Scientist: The target is bacterial adenosylcobinamide kinase: MGSVTLVTGGVRSGKSAYALALANQYPAPLRRFLIATGQALDDEMRERIARHRATRPADFETVEEPLELGAALSAIGNRADIAVLDCLTLWISNLLGQGLSDSAILSQADLLASALQSASFPVVVVSDEVGWGIVPENQLARRFRDLLGWTNQKVAAIADSVVLMVAGCQMRLK

The starting minibinder has 78 residues: SPLAALYQKQVDEVEASDADDDDKEKALRLLLVFKEHPEFFAKAAAGGEIPDDPAGREAAMVEILEVFYQIIKQLLLN

What is the site like?

Colleague: It has hydrophobic patches around target Met45 and Ile49, Leu90, and Leu140 and Phe144, bordered by charged residues and glycines. Every structure and outcome here is a model's prediction, unverified by measurement.

Scientist: The starting binder has no reliable placement, so its contacts are unknown. How is binding affected by Arg29→Asn + Lys35→Glu, in its helix 2?

Colleague: It isn't, really, in the prediction. Asn29 rests against target Gly38 and Leu90 and hydrogen-bonds to Gln39's backbone, while binder Glu35 finds no steady partner. The start remains the incumbent, the best design so far, on which each variant is built.

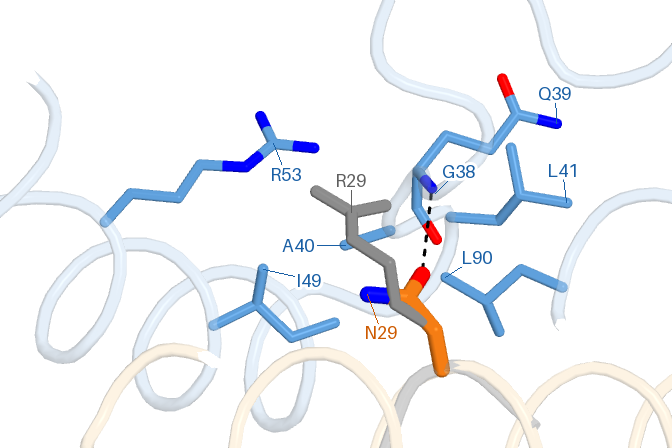
Arg29→Asn, with the old side chain gray, the new one orange, and target residues including Gly38, Gln39 and Leu90 blue. The close-ups each come from a single predicted structure, whose polar contacts are dashed; some don't hold up in repeat predictions, and the text doesn't count them.

Scientist: I only have budget for variants that improve binding. Does Val67→Ser + Ile71→Ser, in helix 4, qualify?

Colleague: It doesn't; predicted binding goes down. Placement stays uncertain, though two serines may remove useful hydrophobic surface.

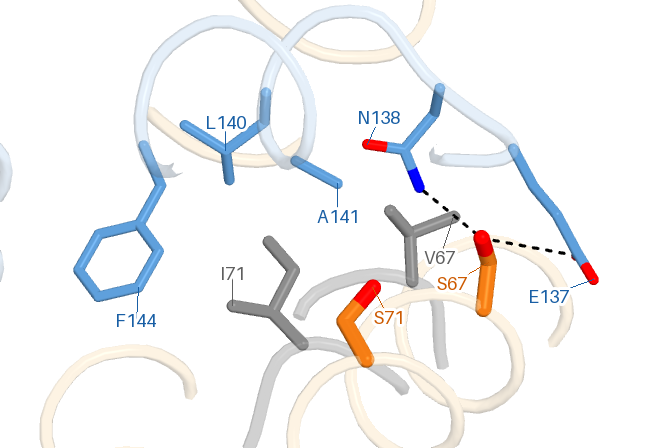
Val67→Ser + Ile71→Ser, with target Asn138, Leu140 and Phe144.

Scientist: True or false: with Asp21→Glu + Ala45→Leu, in helices 2 and 3, the binder no longer binds as well as the incumbent.

Colleague: True, it is predicted to bind less well. There are no dependable contacts to explain why.

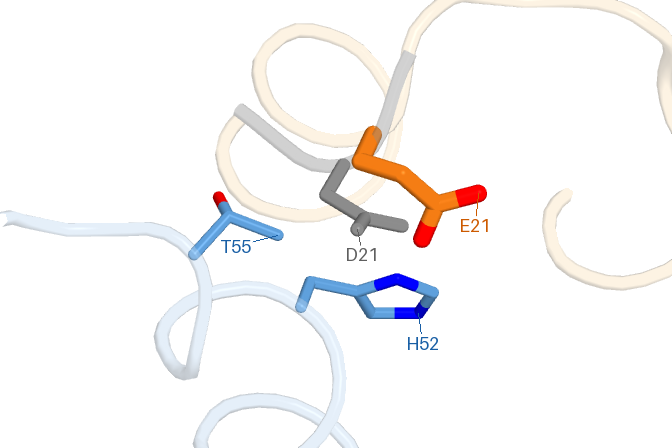
Asp21→Glu, with target His52 and Thr55.

Scientist: Compared with the incumbent, does Asp12→Gly, in helix 1, improve binding?

Colleague: No, computed binding is on a par, and the placement is still unresolved.

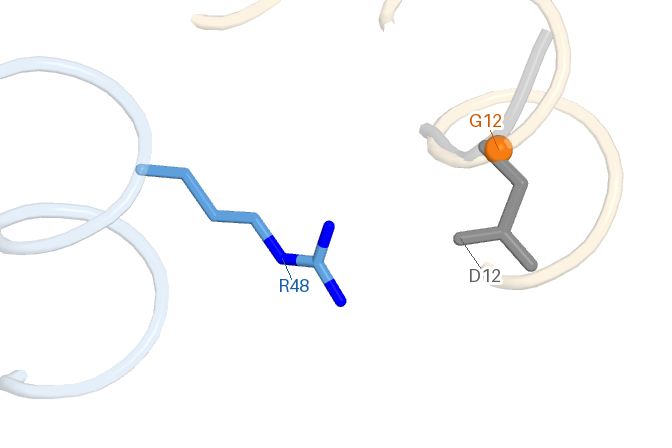
Asp12→Gly, with target Arg48.

Scientist: How is binding affected by Phe40→Asn, in helix 3?

Colleague: Positively, by a large predicted margin. Asn40 nestles against target Gly97 and Gly99, hydrogen-bonding to Gly97's backbone. Glycines leave backbone exposed, which probably suits a small amide better than a bulky ring. This becomes the incumbent.

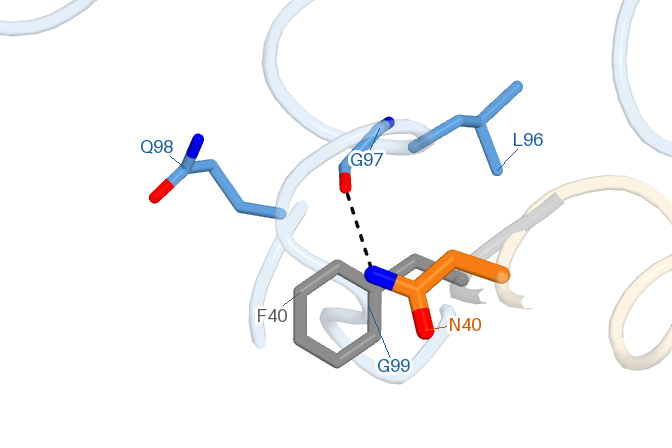
Phe40→Asn, with target Gly97 and Gly99.

Scientist: Binder Phe41, in helix 3, lies against target Leu96, Gly97 and Leu140; binder Leu76, in helix 4, grazes target Val11. Does Phe41→Val + Leu76→Ala make my budget?

Colleague: It doesn't; modelled binding drops. Val41 only brushes target Leu140, while Ala76 keeps its marginal contact. Losing the ring's packing is the likelier cause, though neither swap is isolated.

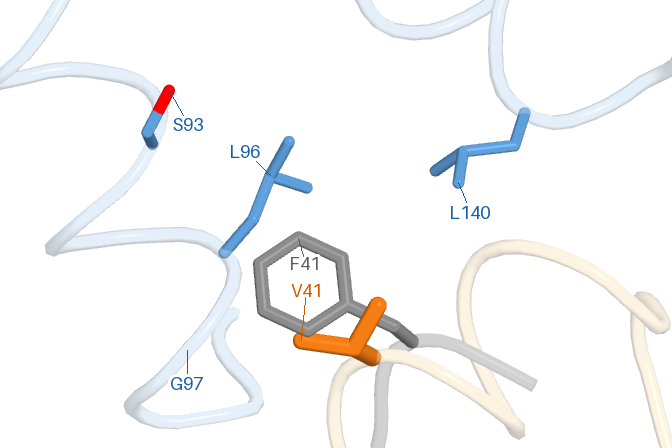
Phe41→Val, with target Leu96, Gly97 and Leu140.

Scientist: Binder Asp21 hydrogen-bonds to target His52 and touches Thr55; binder Asn40 holds target Gly97. True or false: Asp21→Val + Asn40→Thr weakens binding.

Colleague: True, the prediction is weaker. Val21 meets target His52 and Arg53, and Thr40 only skims the glycines. Both hydrogen bonds disappear, and either loss could matter.

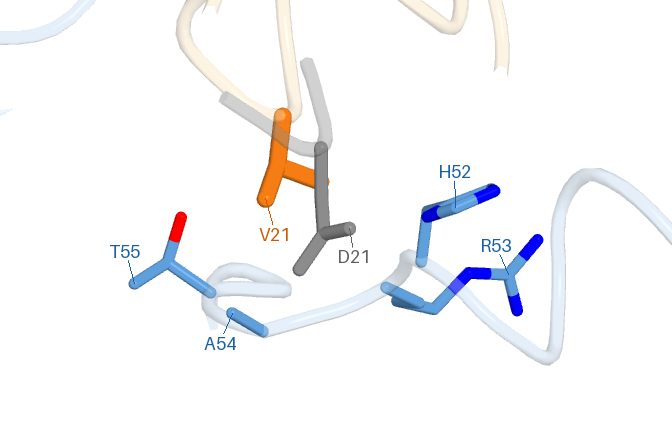
Asp21→Val, with target His52 and Arg53.

Scientist: Binder Ala44, in helix 3, lightly contacts target Leu140 and Arg143. Does Ala44→Ser improve on the incumbent?

Colleague: No, expected binding declines. Ser44 gains hydrogen bonds with target Leu96 and Arg143, but contacts elsewhere go, including binder Arg29's salt bridge to target Glu64. The new bonds may not repay those losses or the cost of drawing a hydroxyl out of water.

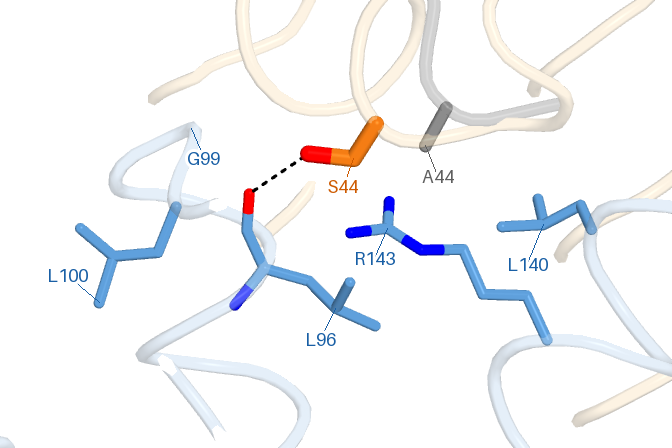
Ala44→Ser, with target Leu96, Leu140 and Arg143.

Scientist: Binder Gln8, in helix 1, just reaches target Glu44 and Arg48, and binder Asp21 bonds to target His52. What does Gln8→Tyr + Asp21→His do to binding?

Colleague: Little, in the model. Tyr8 only grazes target Glu44, and His21 keeps the hydrogen bond, so histidine seems able to stand in for aspartate.

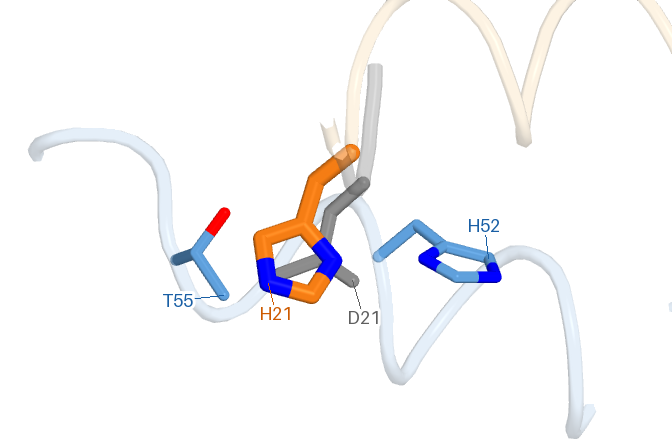
Asp21→His, with target His52 and Thr55.

Scientist: Binder Glu25, in helix 2, touches target Ile49 and forms a salt bridge with Arg56. The backbone of the binder's terminal Asn78 bonds to target Arg12. Does Glu25→Phe + Asn78→Ser qualify for my budget?

Colleague: It doesn't; predicted binding falls. Phe25 leans on target Ile49 and Arg53, but the salt bridge and terminal hydrogen bond vanish. The ring's packing probably cannot replace them.

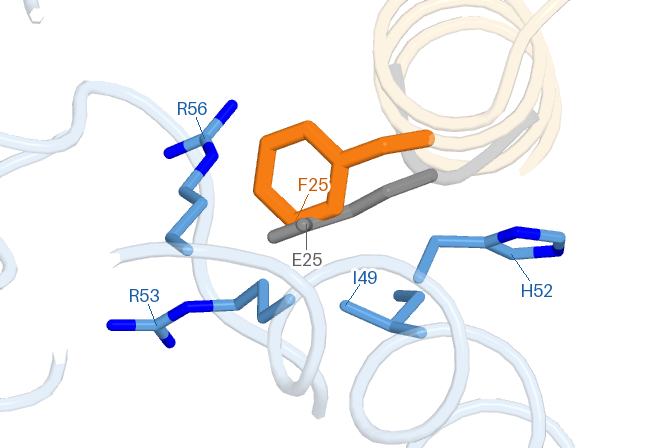
Glu25→Phe, with target Ile49, Arg53 and Arg56.

Scientist: Binder Leu30, in helix 2, contacts target Leu90; binder Leu75, in helix 4, contacts target Phe144. True or false: Leu30→Tyr + Leu75→Tyr binds less well than the incumbent.

Colleague: True, and the computed loss is large. Tyr30 hydrogen-bonds to the backbone of target Thr89 and Leu90, while Tyr75 leaves target Phe144 for Val130. One or both rings may be too bulky or polar for this patch.

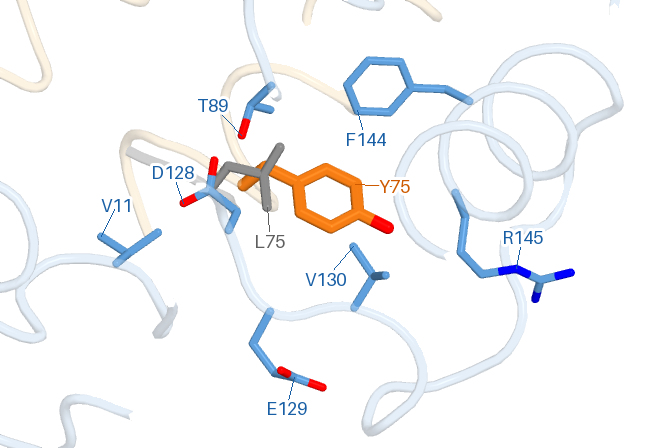
Leu75→Tyr, with target Val130 and Phe144.

Scientist: Binder Lys24, in helix 2, lies along target His52; binder Phe68, in helix 4, meets target Leu140. Does Lys24→Glu + Phe68→Asp improve binding?

Colleague: No, predicted binding declines sharply. Both new residues hardly reach those partners, and target His52 loses hydrogen bonds from binder Glu15 and Asp21. A charge beside hydrophobic Leu140 is plausibly costly, but either swap could contribute.

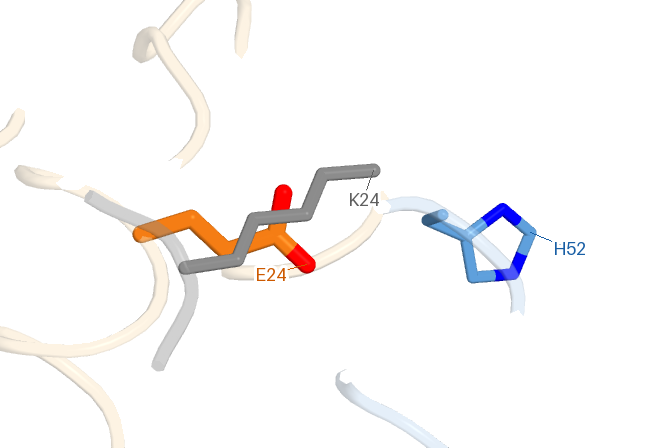
Lys24→Glu, with target His52.

Scientist: Binder Arg29 touches target Ile49 and Leu90, bonds to Gly38's backbone and pairs with Glu64, close to positively charged Arg53. Binder Leu30 also touches Leu90. How is binding affected by Arg29→Leu + Leu30→Met?

Colleague: Positively, with a large predicted gain, making this the incumbent. Leu29 fits against target Gly38, Gln39, Ala40, Ile49 and Leu90, while flexible Met30 spans target Leu90, Ser93 and Phe144. Broader packing and less charge repulsion are likely reasons, with credit going to the pair.

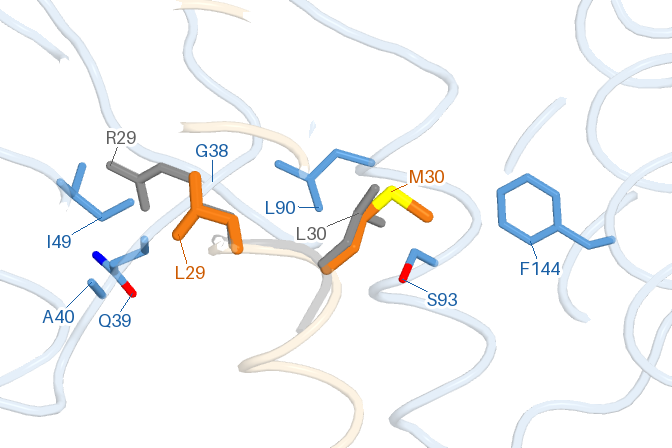
Arg29→Leu + Leu30→Met, with target Ile49, Leu90, Ser93 and Phe144.

Scientist: Binder Lys26, in helix 2, pairs with target Asp86, hydrogen-bonds to Ser16 and touches Cys87. Does Lys26→Arg earn a place in my budget?

Colleague: It doesn't; modelled binding is flat. Arg26 keeps those partners, though near positive target Lys15, so either basic side chain seems to serve.

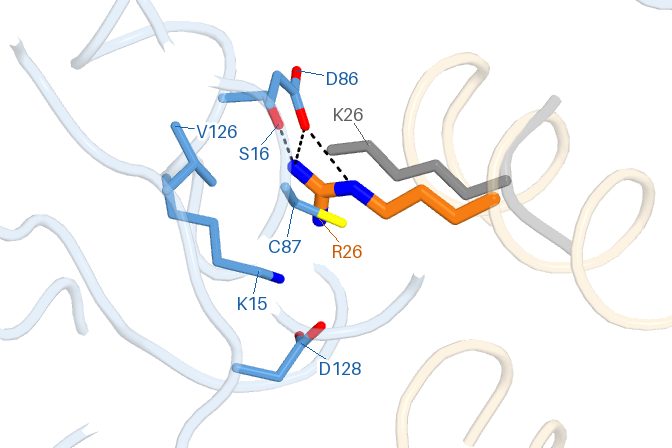
Lys26→Arg, with target Lys15, Ser16 and Asp86.

Scientist: Binder Leu32, in helix 2, sits against target Ala40 and Met45; binder Ile64, in helix 4, brushes target Asn138 and Leu140. True or false: Leu32→Glu + Ile64→Ala weakens binding.

Colleague: False; it is predicted to bind better and becomes the incumbent. Glu32 keeps both partners and adds a hydrogen bond to target Leu41's backbone, perhaps outweighing repulsion from nearby Asp42. Ala64 stays peripheral, while binder Val67 gains contact with target Leu140. Either swap could be responsible.

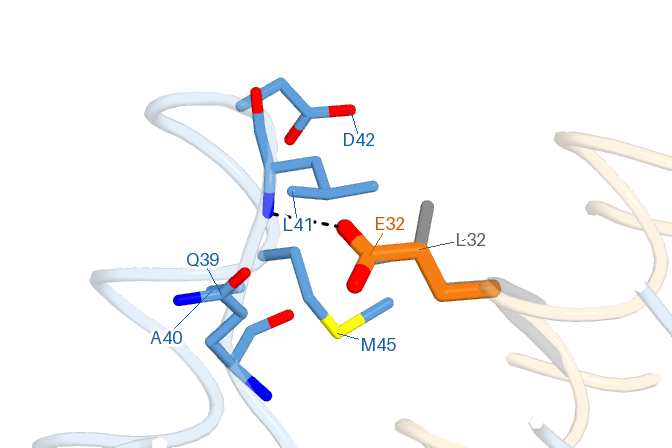
Leu32→Glu, with target Ala40, Leu41, Asp42 and Met45.

Scientist: Which design is best overall?

Colleague: The one carrying Arg29→Leu + Leu30→Met + Leu32→Glu + Phe40→Asn + Ile64→Ala. It has a confidently modelled interface and is predicted to bind far better than the start: SPLAALYQKQVDEVEASDADDDDKEKALLMLEVFKEHPENFAKAAAGGEIPDDPAGREAAMVEALEVFYQIIKQLLLN

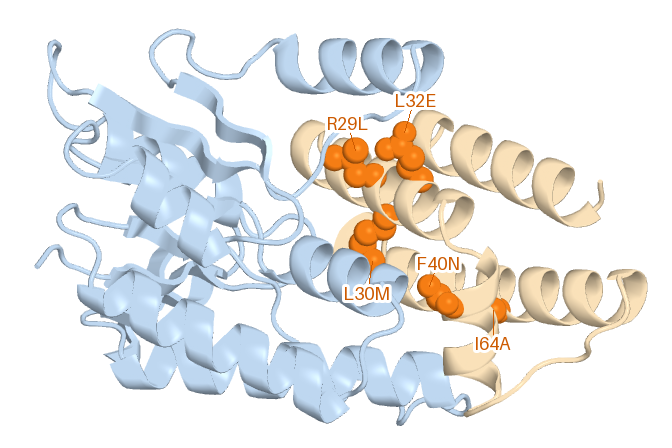
The final complex, with the target pale blue, the binder pale orange, and side chains that differ from the start as orange spheres.

Scientist: What does this target want from a binder?

Colleague: The predictions favor a hydrophobic center: leucine at binder position 29 and methionine at 30 over target Leu90, phenylalanines at 41 and 68 against target Leu140, and aliphatic side chains at 67, 71 and 75 along target Leu140 and Phe144.

Around it, they favor polar groups that reach exposed target backbone, most clearly asparagine at 40 for Gly97, and possibly glutamate at 32 for Leu41. They also favor a hydrogen-bonding residue at 21 for target His52, an acid at 25 for target Arg56, and a base at 26 for target Asp86.

They disfavor phenylalanine at 40 and serine at 44. Paired swaps also suggest avoiding tyrosines at 30 and 75 together, a smaller residue at 41, and small polar or charged residues on helix 4's hydrophobic face.